Redesigning an antibody against the cold shock-like protein CspA

The starting design is an antibody Fv modelled against bacterial CspA, where it sits on a surface rich in aromatic rings and lysines. The light chain lies across a row of strand aromatics, while the heavy chain reaches the neighboring loops and a helix.

The target sequence: MNDQNADRCLGTVKWFNDGKGFGFITSDTGGEDLFAHFSAIQSNGFKSLAEGDRVSFNIVDGPKGKQASNIQKVN

The starting design: VH: QVQLVQSGAEVKKPGASVKVSCKASGYTFTYYIFHWVRQAPGQGLEWMGRINFAYGKTKYAPRLQDRVTMTRDTSTSTVYMELSSLRSEDTAVYYCARDSLEELSLFYWGQGTTVTVSS VL: DVVMTQSPLSLPVTLGQPASISCKSSQSLDQGDGIILLNWFQQRPGQSPRRLIYEVSNRASGVPDRFSGSGSGTDFTLKISRVEAEDVGVYYCMQQMHDPNTFGQGTRLEIK

The two are predicted to dock like this:
């Protein structure tokens, strides 16, 4: 539980609206799509994603169900 | 309560540029999007683009992208829209609107700025 | 661009009667995740617009409960349960699911 890299998931950005700062990620392991808020994106600059981006993340429980945290682009 | 105060009316000749300002009465520096929307006399609303206030990132309507520039000044809580190569069909009221990224119920409009392009 | 088509464009209504305004998008605004960024704005004569409805059906603060929104996919509706004199103006839908963001052409509501 203390090693974030051991719990990392991979997925693909289903859609992200940079005008409203959120979107959804489809996990490679399946299940319901994961809510992705811009504040969870690990970036030094503009926090945004694009449809089709490959990402790593942790899954956490949020007020609206499962969501992604510590989101990083993988390329 | 947030107020968006826009600069005063402008009269321009074809071919000139105009720069309209929109100042927020600011107390919080949460993430906001500022839209620019125009309305020609007797016509509907046309979305011109947006600027992310925190990062300065812009998105422009394709019809205007060659002529519009949006900028912001974080120290004065002000956003700007500049439209170049003005034509008579650019005569309109230009609105700014603030859209919150954190509180979706919040959306405020400025009072509008009339720009008249006369031949 | 997503085209937003409103009907009717002109809506004369008897005071106290209901009104209904349709907004149809040229492509679905529903991406399967339960959030649709569809707004309704009201512009009274001589005034700046104000938002009435966000995310299809949520009333903005200070908006009377006689205003309601509904819809999904490509079809959206704004309803006024009993029209009052202060409701005169032009109503616009706007989508924020796709760039560029786009407005409907407007529906002018008048008391007949």
């Amino acid at each position: 539980m203390n090693d974030q890299n051991a719990d990392r998931c991979l997925g693909t950005v289903k859609w992200f609206n940079d005008g409203k700062g959120f979107g959804f990620i489809t996990s490679d392991t399946g299940g319901e799509d994961l809510f992705a808020h811009f504040s969870a994106i690990q970036s030094n600059g503009f926090k945004s994603l694009a449809e089709g981006d490959r990402v790593s993340f942790n899954i956490v429980d949020g007020p609206k169900g499962k969501q992604a945290s510590n989101i990083q682009k993988v390329n | 309560q947030v107020q968006l105060v826009q600069s005063g009316a402008e009269v321009k000749k074809p071919g000139a540029s105009v720069k309209v300002s929109c100042k927020a009465s600011g107390y919080t520096f949460t993430y906001y999007i500022f839209h620019w929307v125009r309305q020609a006399p007797g016509q509907g609303l046309e979305w011109m683009g947006r600027i992310n206030f925190a990062y300065g990132k812009t998105k422009y309507a394709p019809r205007l992208q060659d002529r519009v520039t949006m900028t912001r000044d974080t120290s004065t809580s002000t956003v700007y829209m500049e439209l170049s190569s003005l034509r008579s069909e650019d005569t309109a009221v230009y609105y700014c609107a603030r859209d919150s990224l954190e509180e979706l119920s919040l959306f405020y409009w400025g009072q509008g700025t009339t720009v008249t392009v006369s031949s | 661009d997503v085209v937003m088509t409103q009907s009717p464009l002109s809506l004369p209504v008897t005071l106290g009667q209901p009104a209904s305004i349709s907004c149809k998008s040229s492509q679905s605004l529903d991406q399967g995740d339960g959030i649709i960024l569809l707004n309704w704005f009201q512009q009274r004569p001589g005034q700046s617009p104000r938002r009435l409805i966000y995310e299809v059906s949520n009333r903005a603060s200070g908006v009377p409960d006689r205003f309601s929104g509904s819809g999904s996919g490509t079809d959206f509706t704004l309803k006024i349960s009993r029209v009052e004199a202060e409701d005169v103006g032009v109503y616009y839908c706007m989508q924020q699911m796709h760039d560029p963001n786009t407005f409907g052409q407007g529906t002018r509501l008048e008391i007949k």

Antibody residues carry H: for heavy or L: for light and are numbered sequentially along each chain; residues without a prefix belong to CspA. All the structures and binding outcomes here come from computation, and none has been measured.

In CDR-L1, L:Gln31 and L:Asp33 meet Lys14 and Trp15, while L:Ile35 covers Phe22 and Phe24. In CDR-H3, H:Asp99 pairs with Lys20 and H:Leu101 rests against Lys20 and Phe38. CDR-H2 leans on the loop holding Gly45 and Phe46. Each new design modifies the working design, meaning the best so far.

The first design is H:Lys57Leu + L:Gln96Glu. The lysine rests on Phe46, and the glutamine has a backbone hydrogen bond with Asn17. The modelled interaction gets weaker. Both contacts survive and L:Glu96 adds a salt bridge to Lys20, but L:Asp33 loses packing against Lys14 and the target's Asp33. The new charge pair may not repay that disturbance.

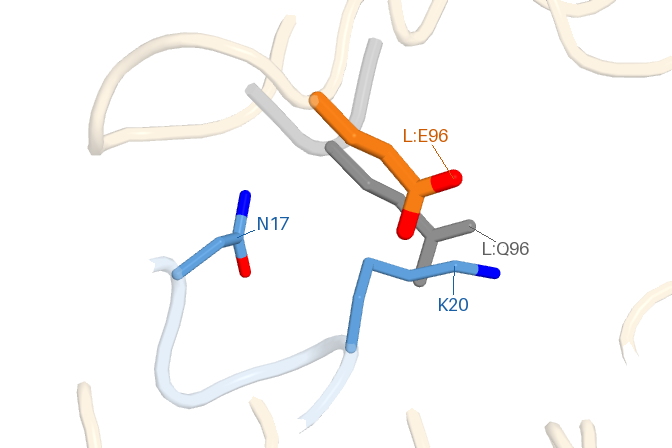
L:Gln96Glu beside Asn17 and Lys20, with the old side chain in gray, the new one in orange and target residues in blue. The close-ups each come from a single predicted structure, whose polar contacts are dashed; the text follows the consensus of the predictions, so the two can differ.

Next comes L:Gln31Tyr + L:Asp33Ser. The glutamine touches Trp15 and has a backbone hydrogen bond with Lys14. The aspartate forms a salt bridge with Lys14, hydrogen bonds to Trp15, and lies against Phe24 and the like-charged target Asp33. The pair is predicted to destabilize the complex. Tyrosine keeps only Trp15 and serine only Phe24, so the lost polar bonds probably outweigh any relief from charge repulsion.

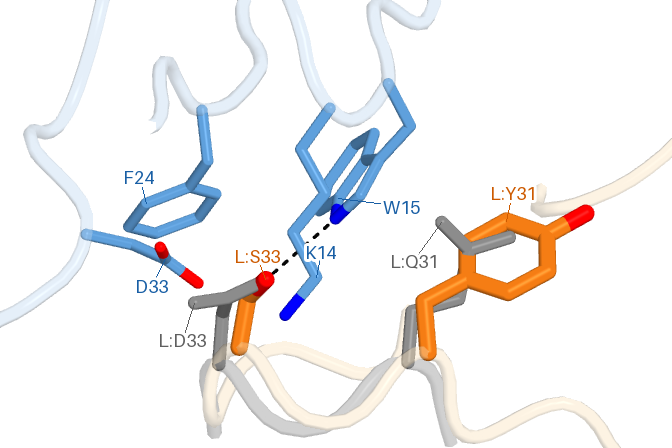
L:Gln31Tyr and L:Asp33Ser with target Lys14, Trp15, Phe24 and Asp33.

H:Arg50Tyr + H:Asp99Ser + H:Glu102Leu replaces an arginine against Gly19, the aspartate paired with Lys20, and a glutamate with no consistent partner. The modelled interaction weakens. The antibody cannot be placed reliably, so losing the Lys20 salt bridge is only a plausible explanation.

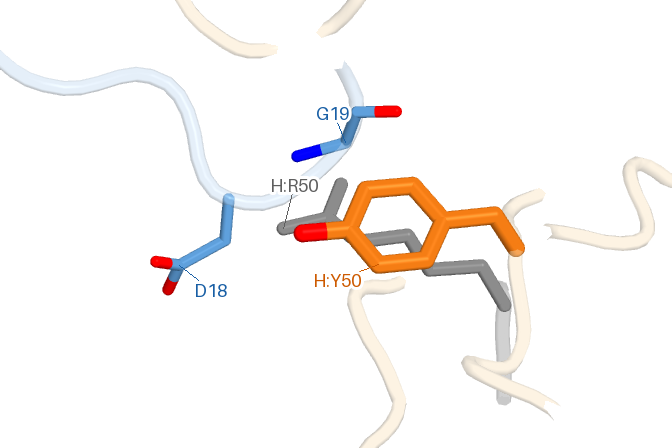
H:Arg50Tyr near Asp18 and Gly19.

In H:Tyr55Asn + H:Leu104Gly, the outgoing tyrosine covers Gly45 and Phe46, and the leucine grazes Lys20. The result is a weaker modelled interaction, again with an uncertain placement. Removing a ring may cost packing, and glycine may loosen CDR-H3.

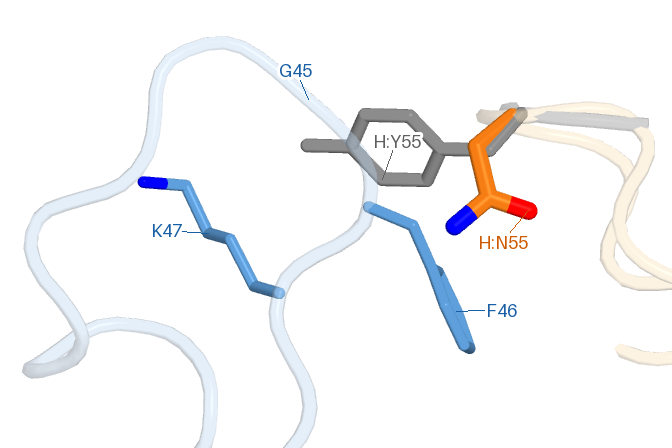
H:Tyr55Asn laid onto the earlier pose, near Gly45, Phe46 and Lys47.

H:Arg50Thr + H:Leu101Tyr alters the arginine at Gly19 and the leucine against Lys20 and Phe38. These changes are predicted to destabilize the complex. Tyrosine keeps the leucine's partners and adds Gly21, but threonine makes no lasting contact and H:Tyr55 slips off Gly45. The shorter side chain or the bulkier ring could be responsible.

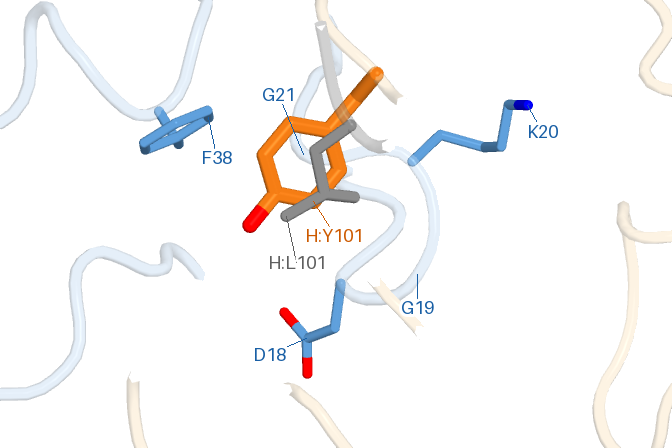
H:Leu101Tyr with Lys20, Gly21 and Phe38.

Another design is H:Ile33Gln + H:Leu101Ser + L:Asp33Asn. The isoleucine only skims Asp18 and Gly19, the leucine spans Lys20 and Phe38, and the aspartate bonds to Lys14 and Trp15. The modelled interaction gets weaker. H:Gln33 gains a hydrogen bond to the Asp18 backbone, but serine loses Phe38 and asparagine retains only Phe24. Since asparagine is nearly aspartate's shape, its lost bonds suggest that the charge matters.

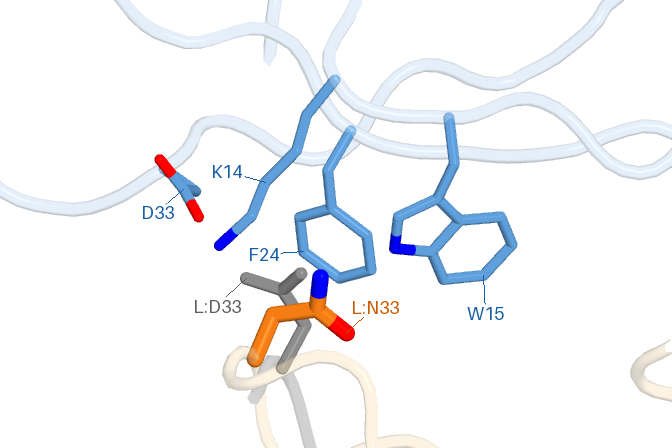
L:Asp33Asn among target Lys14, Trp15, Phe24 and Asp33.

H:Tyr55Arg + H:Leu101Gln + L:Ile35Tyr changes the residues resting on Phe46, on Phe38, and on Phe22 and Phe24, respectively. The combination is predicted to destabilize the complex. Glutamine keeps its packing and adds backbone-mediated hydrogen bonds with Gly19 and His37. However, arginine hardly reaches Phe46, and L:Tyr35 trades Phe22 for Lys64. Poorer coverage of the target's rings is a likely cost.

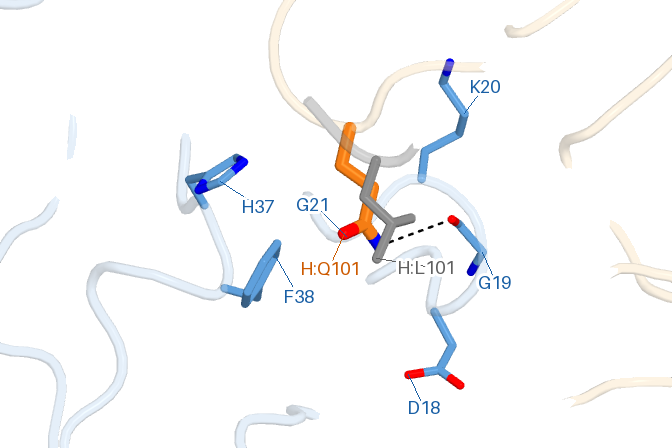
H:Leu101Gln with Gly19, Lys20, His37 and Phe38.

H:Arg50Ser + H:Lys57Asn + H:Leu101Phe replaces side chains touching Gly19, Phe46, and the Lys20 and Phe38 pair. Here the modelled interaction gets much weaker. No dependable pose emerges to explain why, though the smaller CDR-H2 residues could lose packing while phenylalanine crowds the leucine's site.

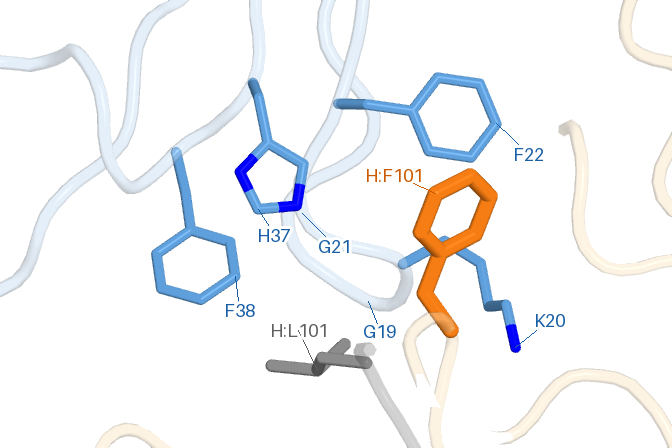
H:Leu101Phe laid onto the earlier pose, near Lys20, Phe22, His37 and Phe38.

H:Ile33Thr + L:Met97Gln involves two glancing contacts, the isoleucine's with Asp18 and Gly19 and the methionine's with Trp15 and Asn17. The modelled interaction gets stronger, and both changes enter the working design. Threonine hydrogen bonds to the Gly19 backbone, while glutamine stays peripheral. A small hydroxyl-bearing residue plausibly suits the exposed backbone of this loop, although the two changes are not tested apart.

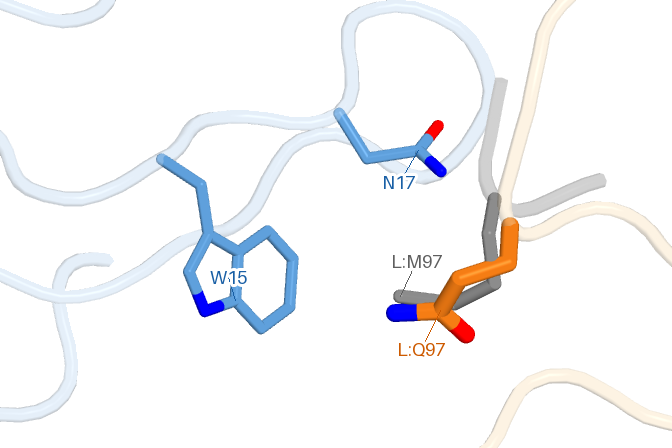
L:Met97Gln beside Trp15 and Asn17.

With H:Lys57Val + H:Leu104Glu, the lysine on Phe46 and the leucine grazing Lys20 are replaced. The modelled interaction stays about the same, so neither is kept. Valine holds on to Phe46, and glutamate forms a salt bridge with Lys64. Exposed charges are already well solvated, which may limit the gain from pairing them.

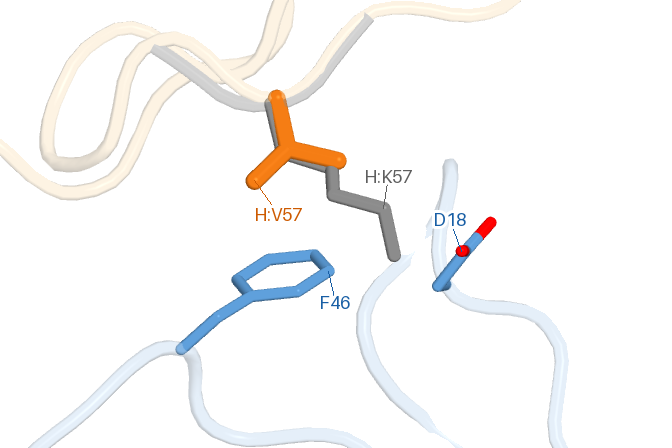
H:Lys57Val near Asp18 and Phe46.

H:Asn52Ile + L:Asp33Tyr + L:Gln97Met changes an asparagine on Phe46 and the aspartate bonded to Lys14 and Trp15, and restores methionine at the edge of Asn17. This is predicted to destabilize the complex. Isoleucine adds Asp18, and tyrosine packs broadly and hydrogen bonds to Lys14. Yet the salt bridge, the Trp15 hydrogen bond and L:Gln31's backbone bond with Lys14 all disappear. Extra packing seems a poor substitute for that network.

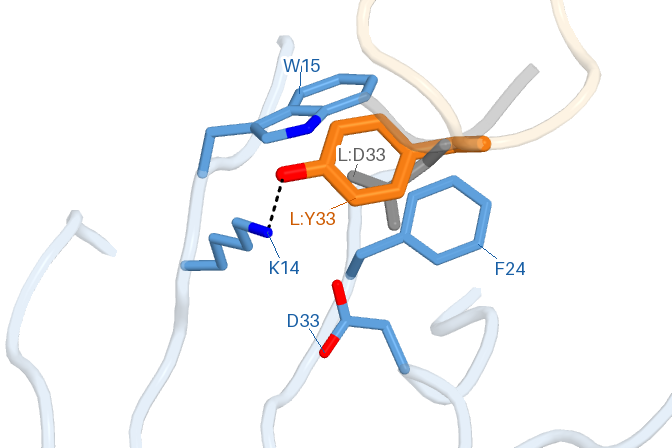
L:Asp33Tyr with target Lys14, Trp15, Phe24 and Asp33.

A related design, H:Asn52Ile + L:Asp33Tyr + L:Ile35Phe, repeats the first two changes and also replaces the isoleucine on Phe22 and Phe24. The modelled interaction becomes far weaker. The same polar bonds are lost, and phenylalanine leaves Phe24 to lie against Phe22, Phe35 and Lys64. Two new rings so close together may fit CDR-L1 poorly to the strands.

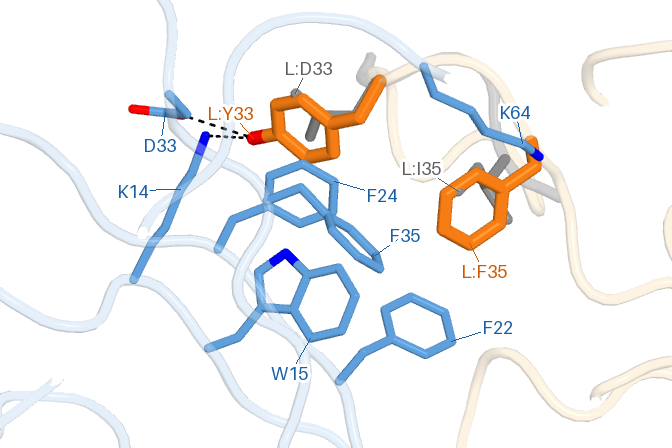
L:Asp33Tyr and L:Ile35Phe near Lys14, Phe22, Phe24, Phe35 and Lys64, with the old binder laid onto the new pose.

H:Glu102Leu + L:Ile35Met replaces that isoleucine again, along with a glutamate that now rests on Phe38. The modelled interaction weakens. Leucine keeps Phe38, and methionine adds Trp15 to the isoleucine's partners. Nearby, L:Asp33 loses packing with Lys14 and L:Leu37 with Lys20, but these shifts do not clearly explain the result.

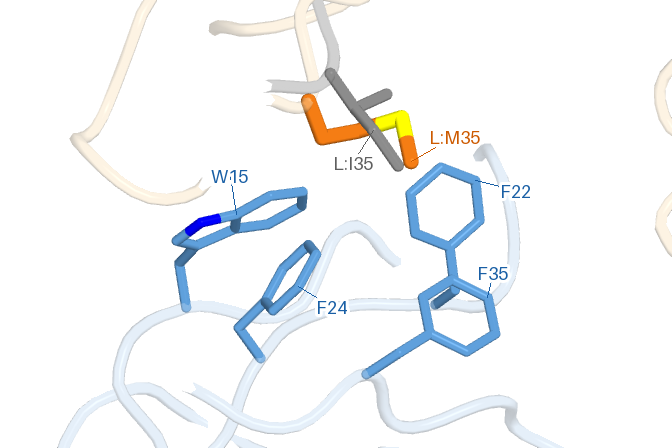
L:Ile35Met among Trp15, Phe22, Phe24 and Phe35.

In H:Tyr31Asp + H:Lys57Val, the old tyrosine lies on Phe38 and the lysine on Phe46. The pair is predicted to stabilize the complex and joins the working design. Aspartate only brushes Phe38 and valine retains Phe46, so the contacts offer little explanation. Both changes make the antibody more negative, which might suit a site bearing several lysines.

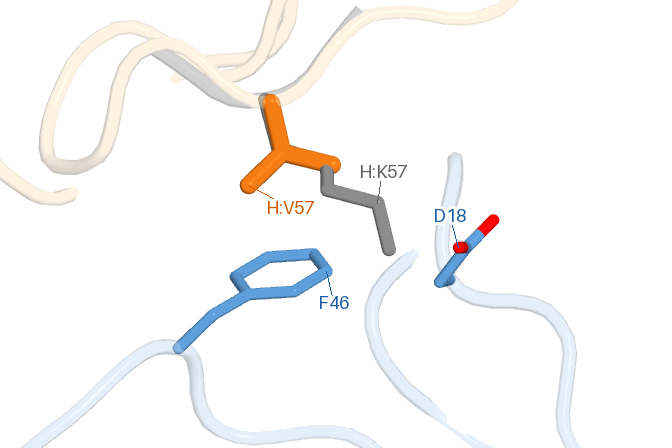
H:Lys57Val with Asp18 and Phe46.

H:Tyr55His + H:Val57Leu + L:Leu37Trp follows. The tyrosine and valine share Phe46, the tyrosine now also hydrogen bonds to the Gly45 backbone, and the leucine nestles among Asn17, Lys20 and Phe22. The changes are predicted to destabilize the complex greatly. The pose is too uncertain to read, but tryptophan may be too large for the leucine's space.

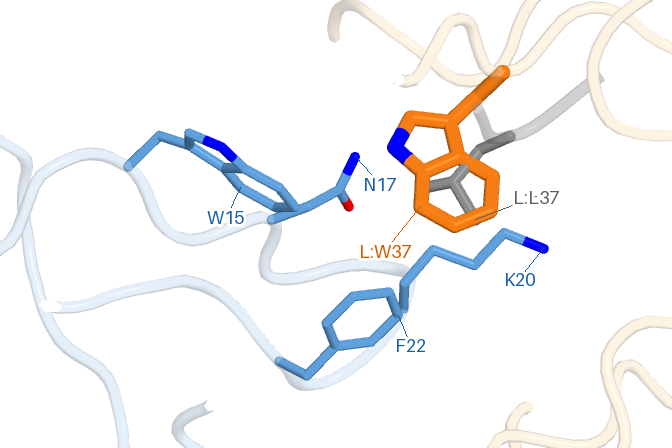
L:Leu37Trp with Trp15, Asn17, Lys20 and Phe22.

L:Gln31Tyr + L:Ile35Met revisits the glutamine at Lys14 and Trp15 and the isoleucine on Phe22 and Phe24. The modelled interaction is essentially unchanged, and the working design stands. Tyrosine preserves the Lys14 backbone bond and the Trp15 contact, while methionine again reaches Trp15. Both seem tolerable here, hinting that their earlier setbacks owed something to the accompanying changes or the background.

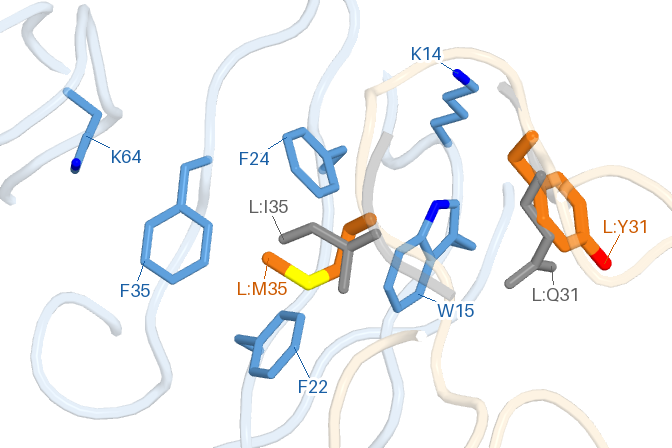
L:Gln31Tyr and L:Ile35Met near Lys14, Trp15, Phe22 and Phe24.

H:Glu102Leu + H:Leu104Glu + H:Leu106Glu rearranges charge along CDR-H3. At this point H:Glu102 skims His37, Phe38 and Ser39, H:Leu104 touches Phe22, and H:Leu106 has no regular target partner. The modelled interaction gets stronger, and all three are kept. H:Leu102 settles on Phe38, H:Glu104 pairs with Lys64, and H:Glu106 finds no steady partner. Placing a nonpolar group by the ring and an acid by the lysine makes chemical sense. Still, neither change brought a gain in its earlier pairing, so the combination, the background or the added negative charge may matter.

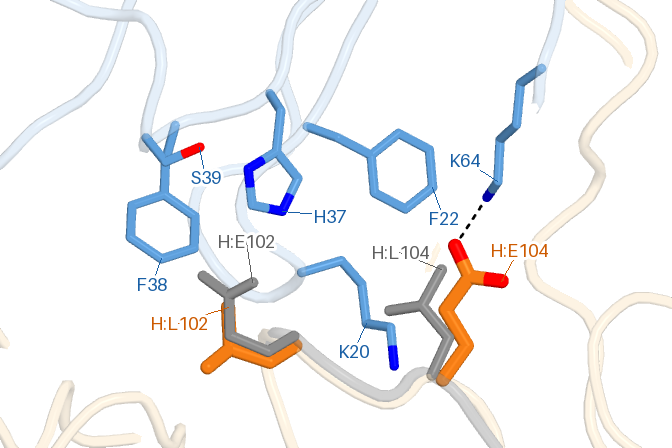
H:Glu102Leu and H:Leu104Glu with Phe22, His37, Phe38 and Lys64.

That design is the best overall, carrying H:Tyr31Asp + H:Ile33Thr + H:Lys57Val + H:Glu102Leu + H:Leu104Glu + H:Leu106Glu + L:Met97Gln. Its modelled interaction is much stronger than the starting design's, and its interface is predicted with moderate confidence.

The final sequence: VH: QVQLVQSGAEVKKPGASVKVSCKASGYTFTDYTFHWVRQAPGQGLEWMGRINFAYGVTKYAPRLQDRVTMTRDTSTSTVYMELSSLRSEDTAVYYCARDSLLEESEFYWGQGTTVTVSS VL: DVVMTQSPLSLPVTLGQPASISCKSSQSLDQGDGIILLNWFQQRPGQSPRRLIYEVSNRASGVPDRFSGSGSGTDFTLKISRVEAEDVGVYYCMQQQHDPNTFGQGTRLEIK

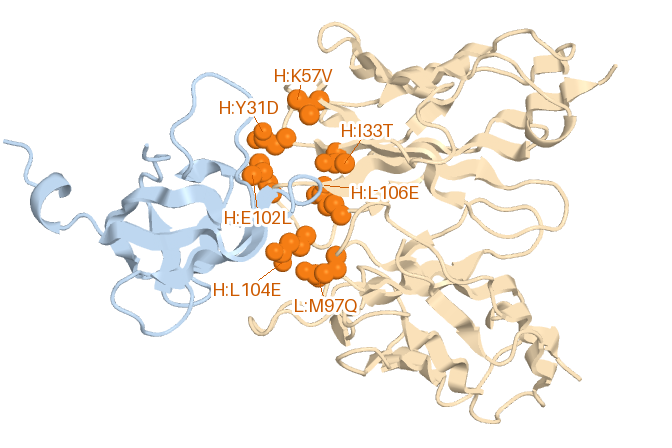
The whole final complex, with CspA in pale blue, the antibody in pale orange and the changed side chains as orange spheres.

The predictions favor a binder that meets CspA's lysines with acids: L:Asp33 at Lys14 and Trp15, H:Asp99 at Lys20, and H:Glu104 at Lys64. For the exposed rings they mostly favor modest aliphatic side chains, with L:Ile35 and L:Leu37 over the Phe22 and Phe24 patch, H:Leu101 and H:Leu102 on Phe38, and H:Val57 beside the aromatic H:Tyr55 on Phe46. At the Asp18 and Gly19 loop, the favored design offers a small hydrogen-bonding H:Thr33 and retains H:Arg50, which ends up in a salt bridge with Asp18.

The predictions disfavor designs that replace L:Asp33, H:Arg50, H:Tyr55 or H:Leu101, or put aromatic rings in place of L:Ile35 or L:Leu37. Because every design combines changes, these preferences are inferences. Across them, a new hydrogen bond or broader packing tends not to improve predicted binding when it comes at the expense of the Lys14 network or the coverage of the target's rings.